Researcher: The target is a bacterial DUF6984 domain-containing protein: MLDKFPFQSAQKSRRLREVEKVLLVTMLSFVPNSMTETLDTLLVEDLNDGGMGSIQFLSSGEKQRFGKELVEALYIDEDGILVIITVYLDKQDKLYEIDFWKVDFSPLLRYPTPDQIHKK

The starting design is a 93-residue minibinder: NEEEGGSDEDRKVVIFILKEFFKLYKALMQGEVSEEEAREKIEEFKELAEEVGRERIASIFKEILQERNESLAIVMEEHYEELKEILEELMEQ

A model of the two together, with the target as the first chain:
Amino acid sequence: MLDKFPFQSAQKSRRLREVEKVLLVTMLSFVPNSMTETLDTLLVEDLNDGGMGSIQFLSSGEKQRFGKELVEALYIDEDGILVIITVYLDKQDKLYEIDFWKVDFSPLLRYPTPDQIHKK
Amino acid sequence: NEEEGGSDEDRKVVIFILKEFFKLYKALMQGEVSEEEAREKIEEFKELAEEVGRERIASIFKEILQERNESLAIVMEEHYEELKEILEELMEQ
Repeated sequence: MLDKFPFQSAQKSRRLREVEKVLLVTMLSFVPNSMTETLDTLLVEDLNDGGMGSIQFLSSGEKQRFGKELVEALYIDEDGILVIITVYLDKQDKLYEIDFWKVDFSPLLRYPTPDQIHKK
Repeated sequence: NEEEGGSDEDRKVVIFILKEFFKLYKALMQGEVSEEEAREKIEEFKELAEEVGRERIASIFKEILQERNESLAIVMEEHYEELKEILEELMEQ
């Protein structure tokens, strides 16, 4: 049954975009954290989430396992729909995912700037 | 340990599973993930759910649905039921 859906995904690692670095810094500023990695060296890939903008961090060699939520913030997209932004850590307290959850699952229309993000 | 400090963390895990499940469903419907990739993710969700416990998950889900201040939980449930029905019909074929 699942075989009826064609698979066309290509796994592509990339560096964080500038707006993603700014977002991550903003999110991390909301909580005490011991992040030691430089943002310029982090590798990520886009999640297939219907265009909401979520990214998953790639660790060298080993598959990361979900550990816990670090911080959550709110953003209102251009169409007025609420977006929940969450930074997740793996079981080794390394970055796991930046999750964008637009509550109706529609695509993200505009990437947030720091002044549009509110902790809670 | 679980009795005192684990309740809020369990809730966050359940919300994570629900979000990721809905995203996986949409990705599958869009042809963006393979059957193998979807099964791997589902196994990860099951392992995580087992860490929380089936009865605990059911309790947390009910708590979320009963909290009117959790508009996200209401929206998730509405979308979840519709998506669940569609997925089940596709899996039957």

How does it sit?

Modeller: The structures and binding effects here, however plausible, are computed rather than measured. Helix 1 makes most of the contacts. Binder F16 rests among target F66, Y88 and Y96, and binder F22 meets target F105. Binder K19 and K23 both form salt bridges with D99 on a target strand. On helix 2, binder L48 touches target F66, while binder E44 and E51 pair with target K63 and K91.

Researcher: Call the best design so far the template. In the first trial, is binding lost with K23->E?

Modeller: Yes, predicted binding declines sharply. Besides pairing with target D99, binder K23 lies against target D49 and M52 and hydrogen-bonds to target S54 and the F100 backbone. With glutamate, no reliable bound arrangement emerges, probably because a negative charge now faces two aspartates.

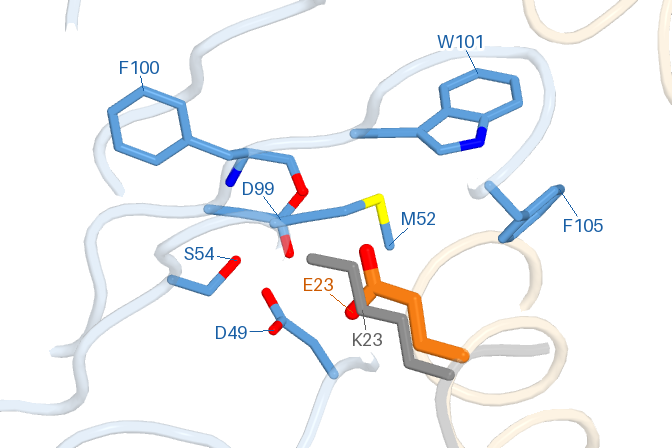
K23->E, with the old side chain gray, the new one orange, and target residues including D49, S54 and D99 blue. Dashes in these pictures mark polar contacts in a single prediction; the text follows the consensus of the predictions, so the two can differ.

Researcher: Assess whether K23->L with E51->Q damages binding.

Modeller: It does; modelled binding suffers. Binder L23 keeps only the contact with target D49, and binder Q51 gives up the salt bridge to target K91. The binder shifts, and its K19 loses a hydrogen bond to target Y88. Both replacements remove charge pairs, so either could be responsible.

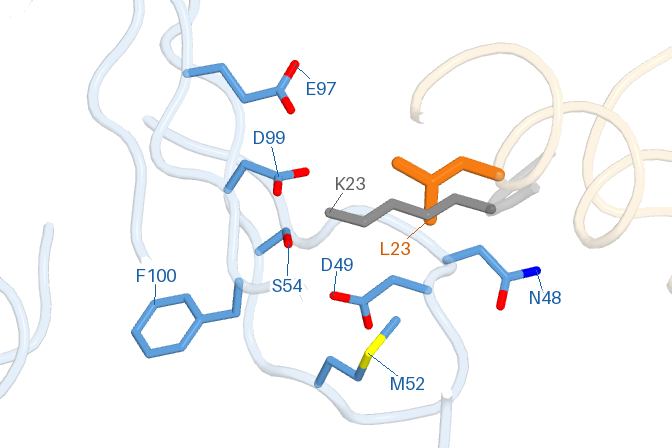
K23->L near target D49, M52, S54 and D99.

Researcher: Describe the predicted consequence of K19->Y with E51->R.

Modeller: Decline, and a large one. Binder K19 ties together target Y88, D99 and W101, and binder E51 pairs with target K91. The variant has no dependable placement. Tyrosine lacks the positive charge and arginine would face a lysine, so both are plausible causes.

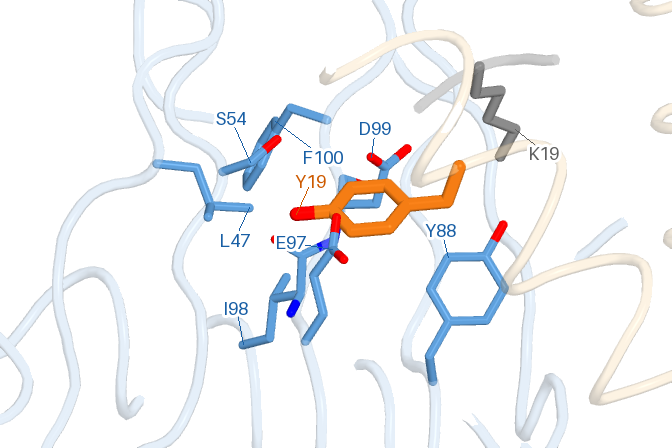
K19->Y, overlaid on the earlier design's pose, near target Y88, E97 and D99.

Researcher: Does K12->G with E20->V reduce affinity?

Modeller: Yes, predicted affinity seems to decrease. Glycine loses binder K12's contact with target E69, while valine removes an acid lying near target E97 and D99. The binder moves, and its K23 gains a salt bridge to target D49. Any relief from repulsion is apparently outweighed, perhaps because both new residues suit a helix less well.

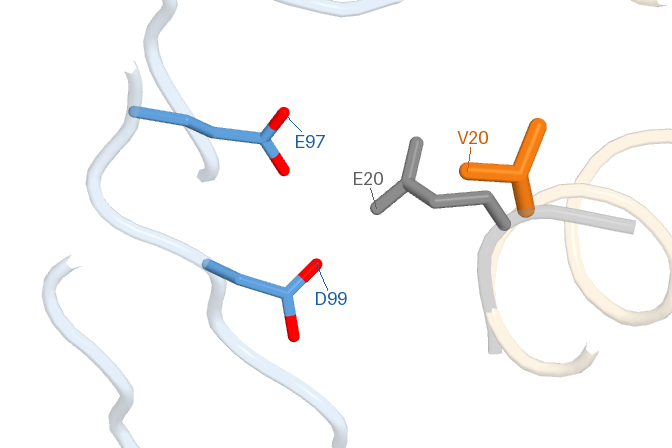
E20->V beside target E97 and D99.

Researcher: If we introduce L28->M, should we expect improvement?

Modeller: No, expect no meaningful change. Binder L28, on helix 1, has no lasting target contact, whereas methionine reaches target L2, F5 and F7. Other contacts appear too, including binder Y25 against target F5. They don't explain the unchanged outcome, and the replacement isn't kept.

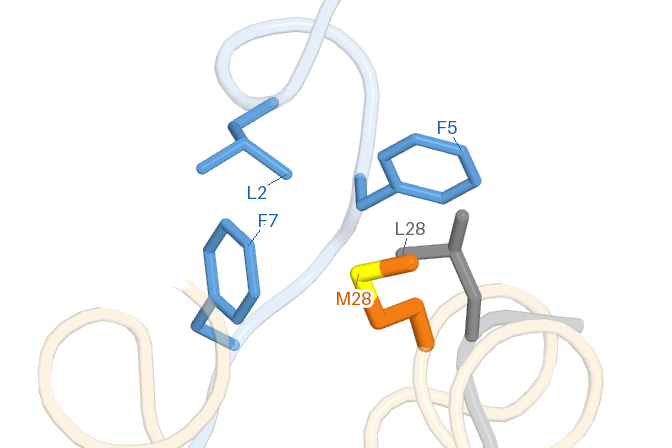
L28->M with target L2, F5 and F7.

Researcher: Would M91->L bind weaker than the template, or stronger?

Modeller: Probably neither; the predictions are roughly equal. Neither side chain at this helix 4 position steadily engages the target, so there seems little to gain or lose. The starting design remains the template.

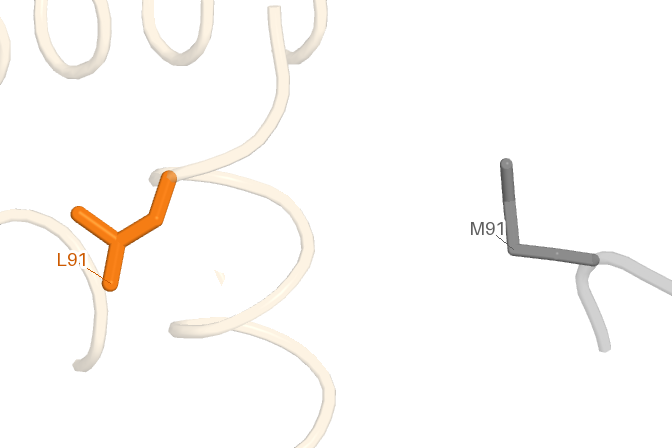
M91->L, with the old binder overlaid on the new pose and no target residue near enough to draw.

Researcher: Is binding lost with L48->E?

Modeller: No, a gain is predicted, and this becomes the template. Binder L48 touches target F66, but the glutamate has no steady partner. The binder resettles, bringing its L87 against target W101, its M91 against target I84 and its K23 against target L47. Binder K23 loses its bond to target S54, and binder E51 its bridge to target K91. The benefit may be indirect, coming from helix 4 covering hydrophobic surface.

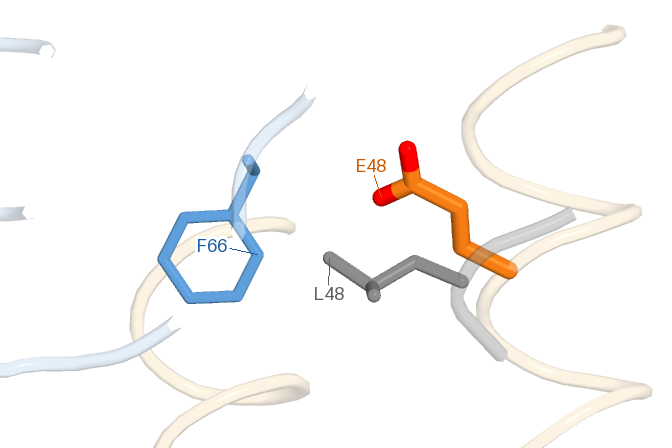
L48->E beside target F66.

Researcher: Assess whether Y80->R damages binding.

Modeller: It does; predicted binding suffers badly. Binder Y80, on helix 4, only grazes target F105, and arginine holds no contact. As the binder shifts, its L87 leaves target W101 and its K23 trades target L47 and E97 for M52, S54 and F100. The tyrosine may help position the helix.

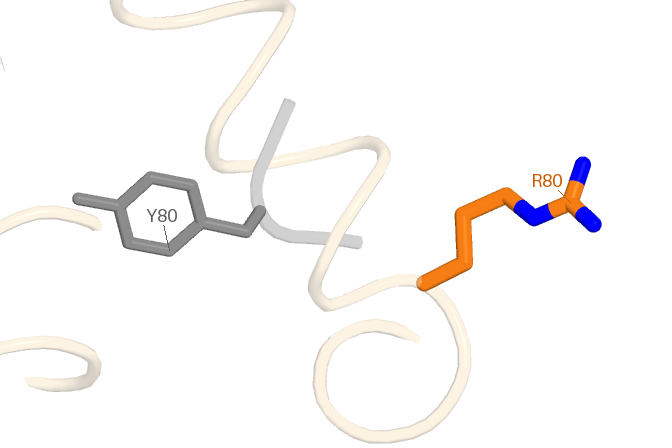
Y80->R, with the old binder overlaid on the new pose and no target residue within drawing range.

Researcher: What is predicted for K19->G with E20->Q?

Modeller: Decline, a steep one. In the template, binder K19 hydrogen-bonds to target T86 and Y88, pairs with target D99 and leans on target W101. The variant yields no convincing complex. Glycine can supply none of those interactions, which likely outweighs neutralizing binder E20 near the target's acids, though this trial doesn't separate the two.

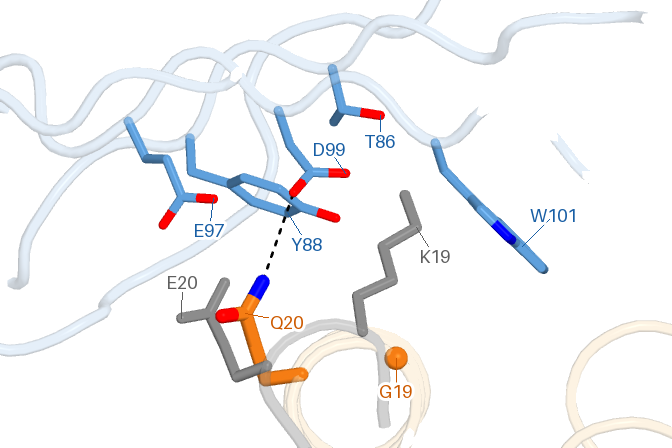
K19->G and E20->Q with target T86, Y88, E97, D99 and W101.

Researcher: Does K12->P reduce affinity?

Modeller: Yes, computed affinity seems to fall greatly. Binder K12 now forms a salt bridge with target E69; proline merely brushes target F66 and E69, and the binder is displaced. Besides removing the charge, proline lacks a backbone hydrogen-bond donor and may distort helix 1.

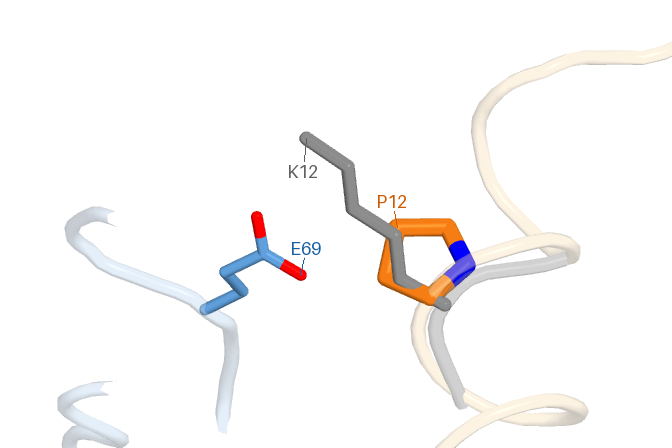
K12->P beside target E69.

Researcher: If we introduce E20->S with M91->L, should we expect improvement?

Modeller: No, expect a decline. Serine removes the charge near target E97 and D99 but finds no partner. Binder M91 spans target I84 and W101, while leucine keeps only W101. Binder K23 again trades target L47 and E97 for its earlier partners. M91->L is neutral in the starting design, but the position now lies in the interface, so either replacement could carry the cost.

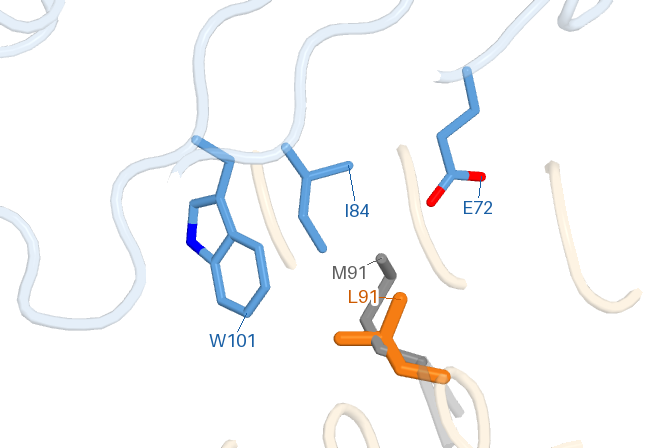
M91->L with target E72, I84 and W101.

Researcher: Would L87->T bind weaker than the template, or stronger?

Modeller: Much weaker, the prediction suggests. Binder L87 lies against target W101, and with threonine the binder cannot be placed reliably. A shorter, partly polar side chain probably covers the indole ring poorly and may also unsettle helix 4.

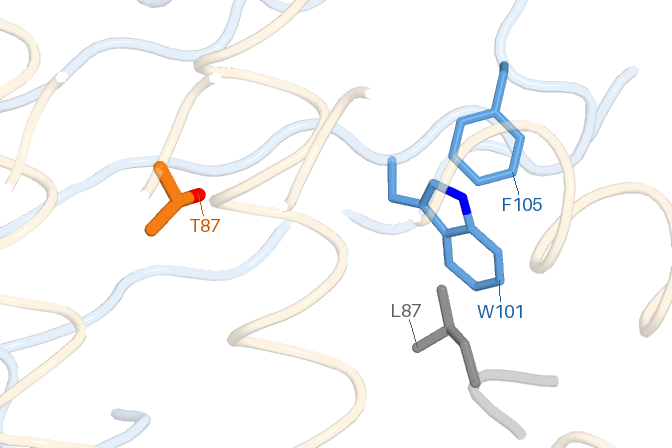
L87->T, overlaid on the earlier design's pose, near target W101 and F105.

Researcher: Is binding lost with K19->L and L87->I?

Modeller: Yes, modelled binding declines severely. Both original residues touch target W101, and no trustworthy arrangement remains. Leucine cannot reproduce lysine's bonds to target T86, Y88 and D99, while isoleucine's different branching may fit the ring poorly. Their shares are unresolved.

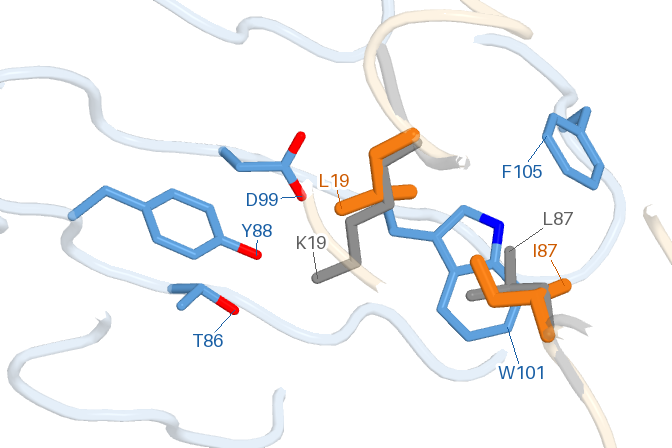
K19->L and L87->I, overlaid on the earlier design's pose, near target T86, Y88, D99 and W101.

Researcher: Assess whether K26->L with E88->Q damages binding.

Modeller: It doesn't; predicted binding improves greatly, and both join E48 in the template. Binder K26, on helix 1, touches target D49, G50 and F105 and bonds to the F105 backbone; leucine instead nestles against target N48 and D49. Binder E88, on helix 4, has no steady partner, but glutamine meets target W101 and hydrogen-bonds to the target V103 backbone. The binder shifts, and its V13 leaves target F66. Uncharged side chains may be easier to bury here, but neither replacement can take the credit alone.

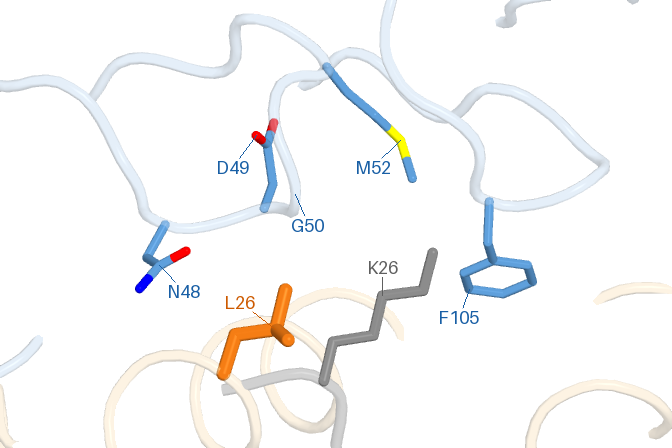
K26->L with target N48, D49, G50 and F105.

Researcher: Give the predicted consequence of F16->Y.

Modeller: Decline, by a wide margin. Binder F16 sits among target L2, F66, Y88 and Y96. Tyrosine keeps the aromatic neighbours and adds a hydrogen bond to target Y96, but loses target L2 as the binder moves. Accommodating a hydroxyl in this hydrophobic site may cost more than the bond returns.

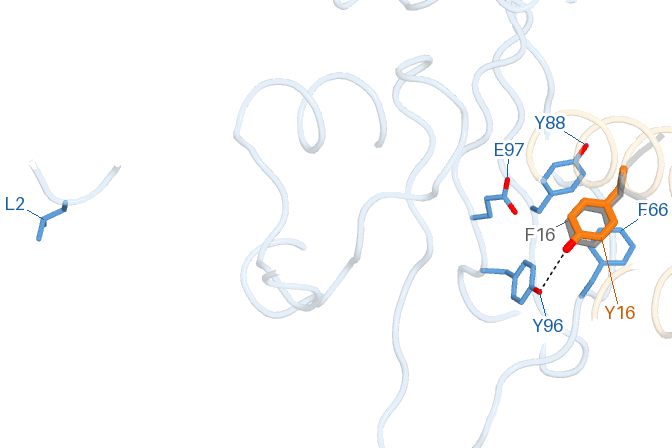
F16->Y among target L2, F66, Y88 and Y96.

Researcher: Does F16->Y with V33->I reduce affinity?

Modeller: Yes, predicted affinity seems to drop sharply. The tyrosine makes the same contacts as before. In a binder loop, isoleucine loses V33's contact with target P6, and binder L26 slips off target N48. Since F16->Y alone is so costly, the effect of V33->I is unclear.

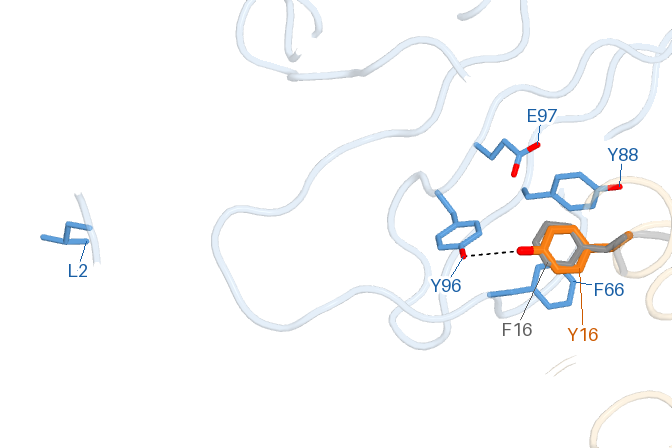
F16->Y in the double replacement, near target L2, F66, Y88 and Y96.

Researcher: If we introduce K23->V, should we expect improvement?

Modeller: No, expect a decline. Valine still touches target F5 and D49 but loses target L47 and the salt bridges to target E97 and D99. Binder K19 also loses its bond to target T86. Binder A27 and F45 gain contacts with target F7 and F5 respectively, which apparently cannot replace a positive charge at this acidic patch.

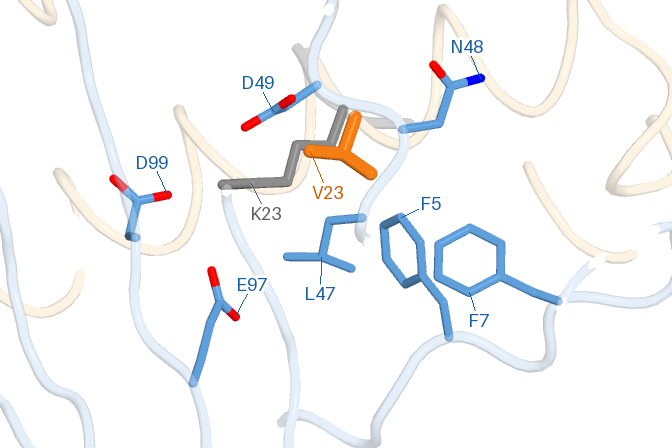
K23->V near target F5, L47, D49, E97 and D99.

Researcher: Would F16->Y with F22->M bind weaker than the template, or stronger?

Modeller: Weaker, most likely, by the prediction. Binder Y16 keeps target F66 and Y88 but loses L2 and Y96, while binder M22 retains the contact with target F105. The binder shifts, its V13 regains target F66, and its K23 changes partners. The decline is milder than with F16->Y alone, so flexible methionine may ease the fit.

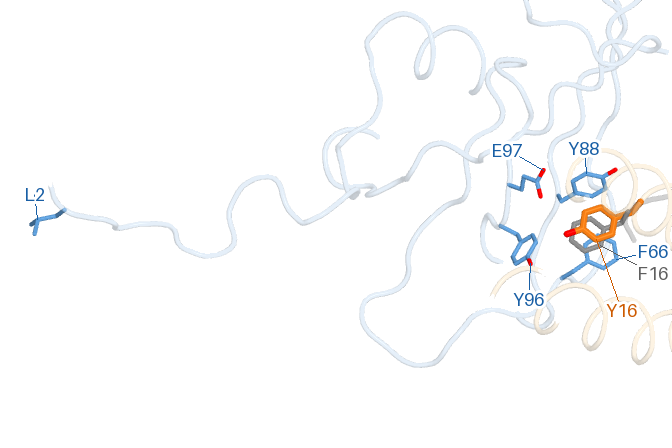
F16->Y beside target L2, F66, Y88, Y96 and E97.

Researcher: Which design comes out best overall?

Modeller: The one carrying L48->E, K26->L and E88->Q, predicted to bind far better than the start, with a confidently modelled interface: NEEEGGSDEDRKVVIFILKEFFKLYLALMQGEVSEEEAREKIEEFKEEAEEVGRERIASIFKEILQERNESLAIVMEEHYEELKEILQELMEQ

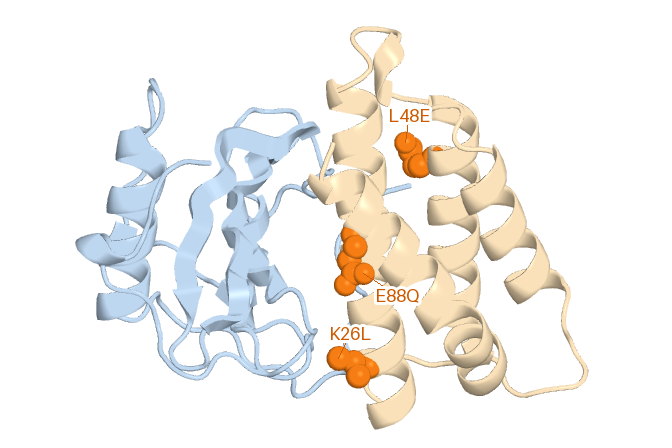
The whole final complex, with the target pale blue, the binder pale orange and the side chains changed from the start as orange spheres.

Researcher: What does this target want from a binder?

Modeller: The predictions favor lysines on helix 1 facing the target's acids: binder K19 at target D99, T86 and Y88, binder K23 at target E97 and D99, and binder K12 at target E69. They favor phenylalanine at binder position 16, among target L2, F66, Y88 and Y96. Around target W101, they favor hydrophobic binder L87 and probably M91. Uncharged binder L26 and Q88 are favored as a pair, and glutamate over leucine at binder position 48, possibly for how it seats the binder.

They argue against removing or reversing those positive charges, putting proline in helix 1, adding a hydroxyl to binder F16, or replacing binder L87 with threonine or Y80 with arginine. Binder E20 looks awkward beside the target's acids, yet no variant replacing it improves, though each also carries another replacement. Extra contacts alone don't ensure better predicted binding, so judge each replacement by how the whole interface settles.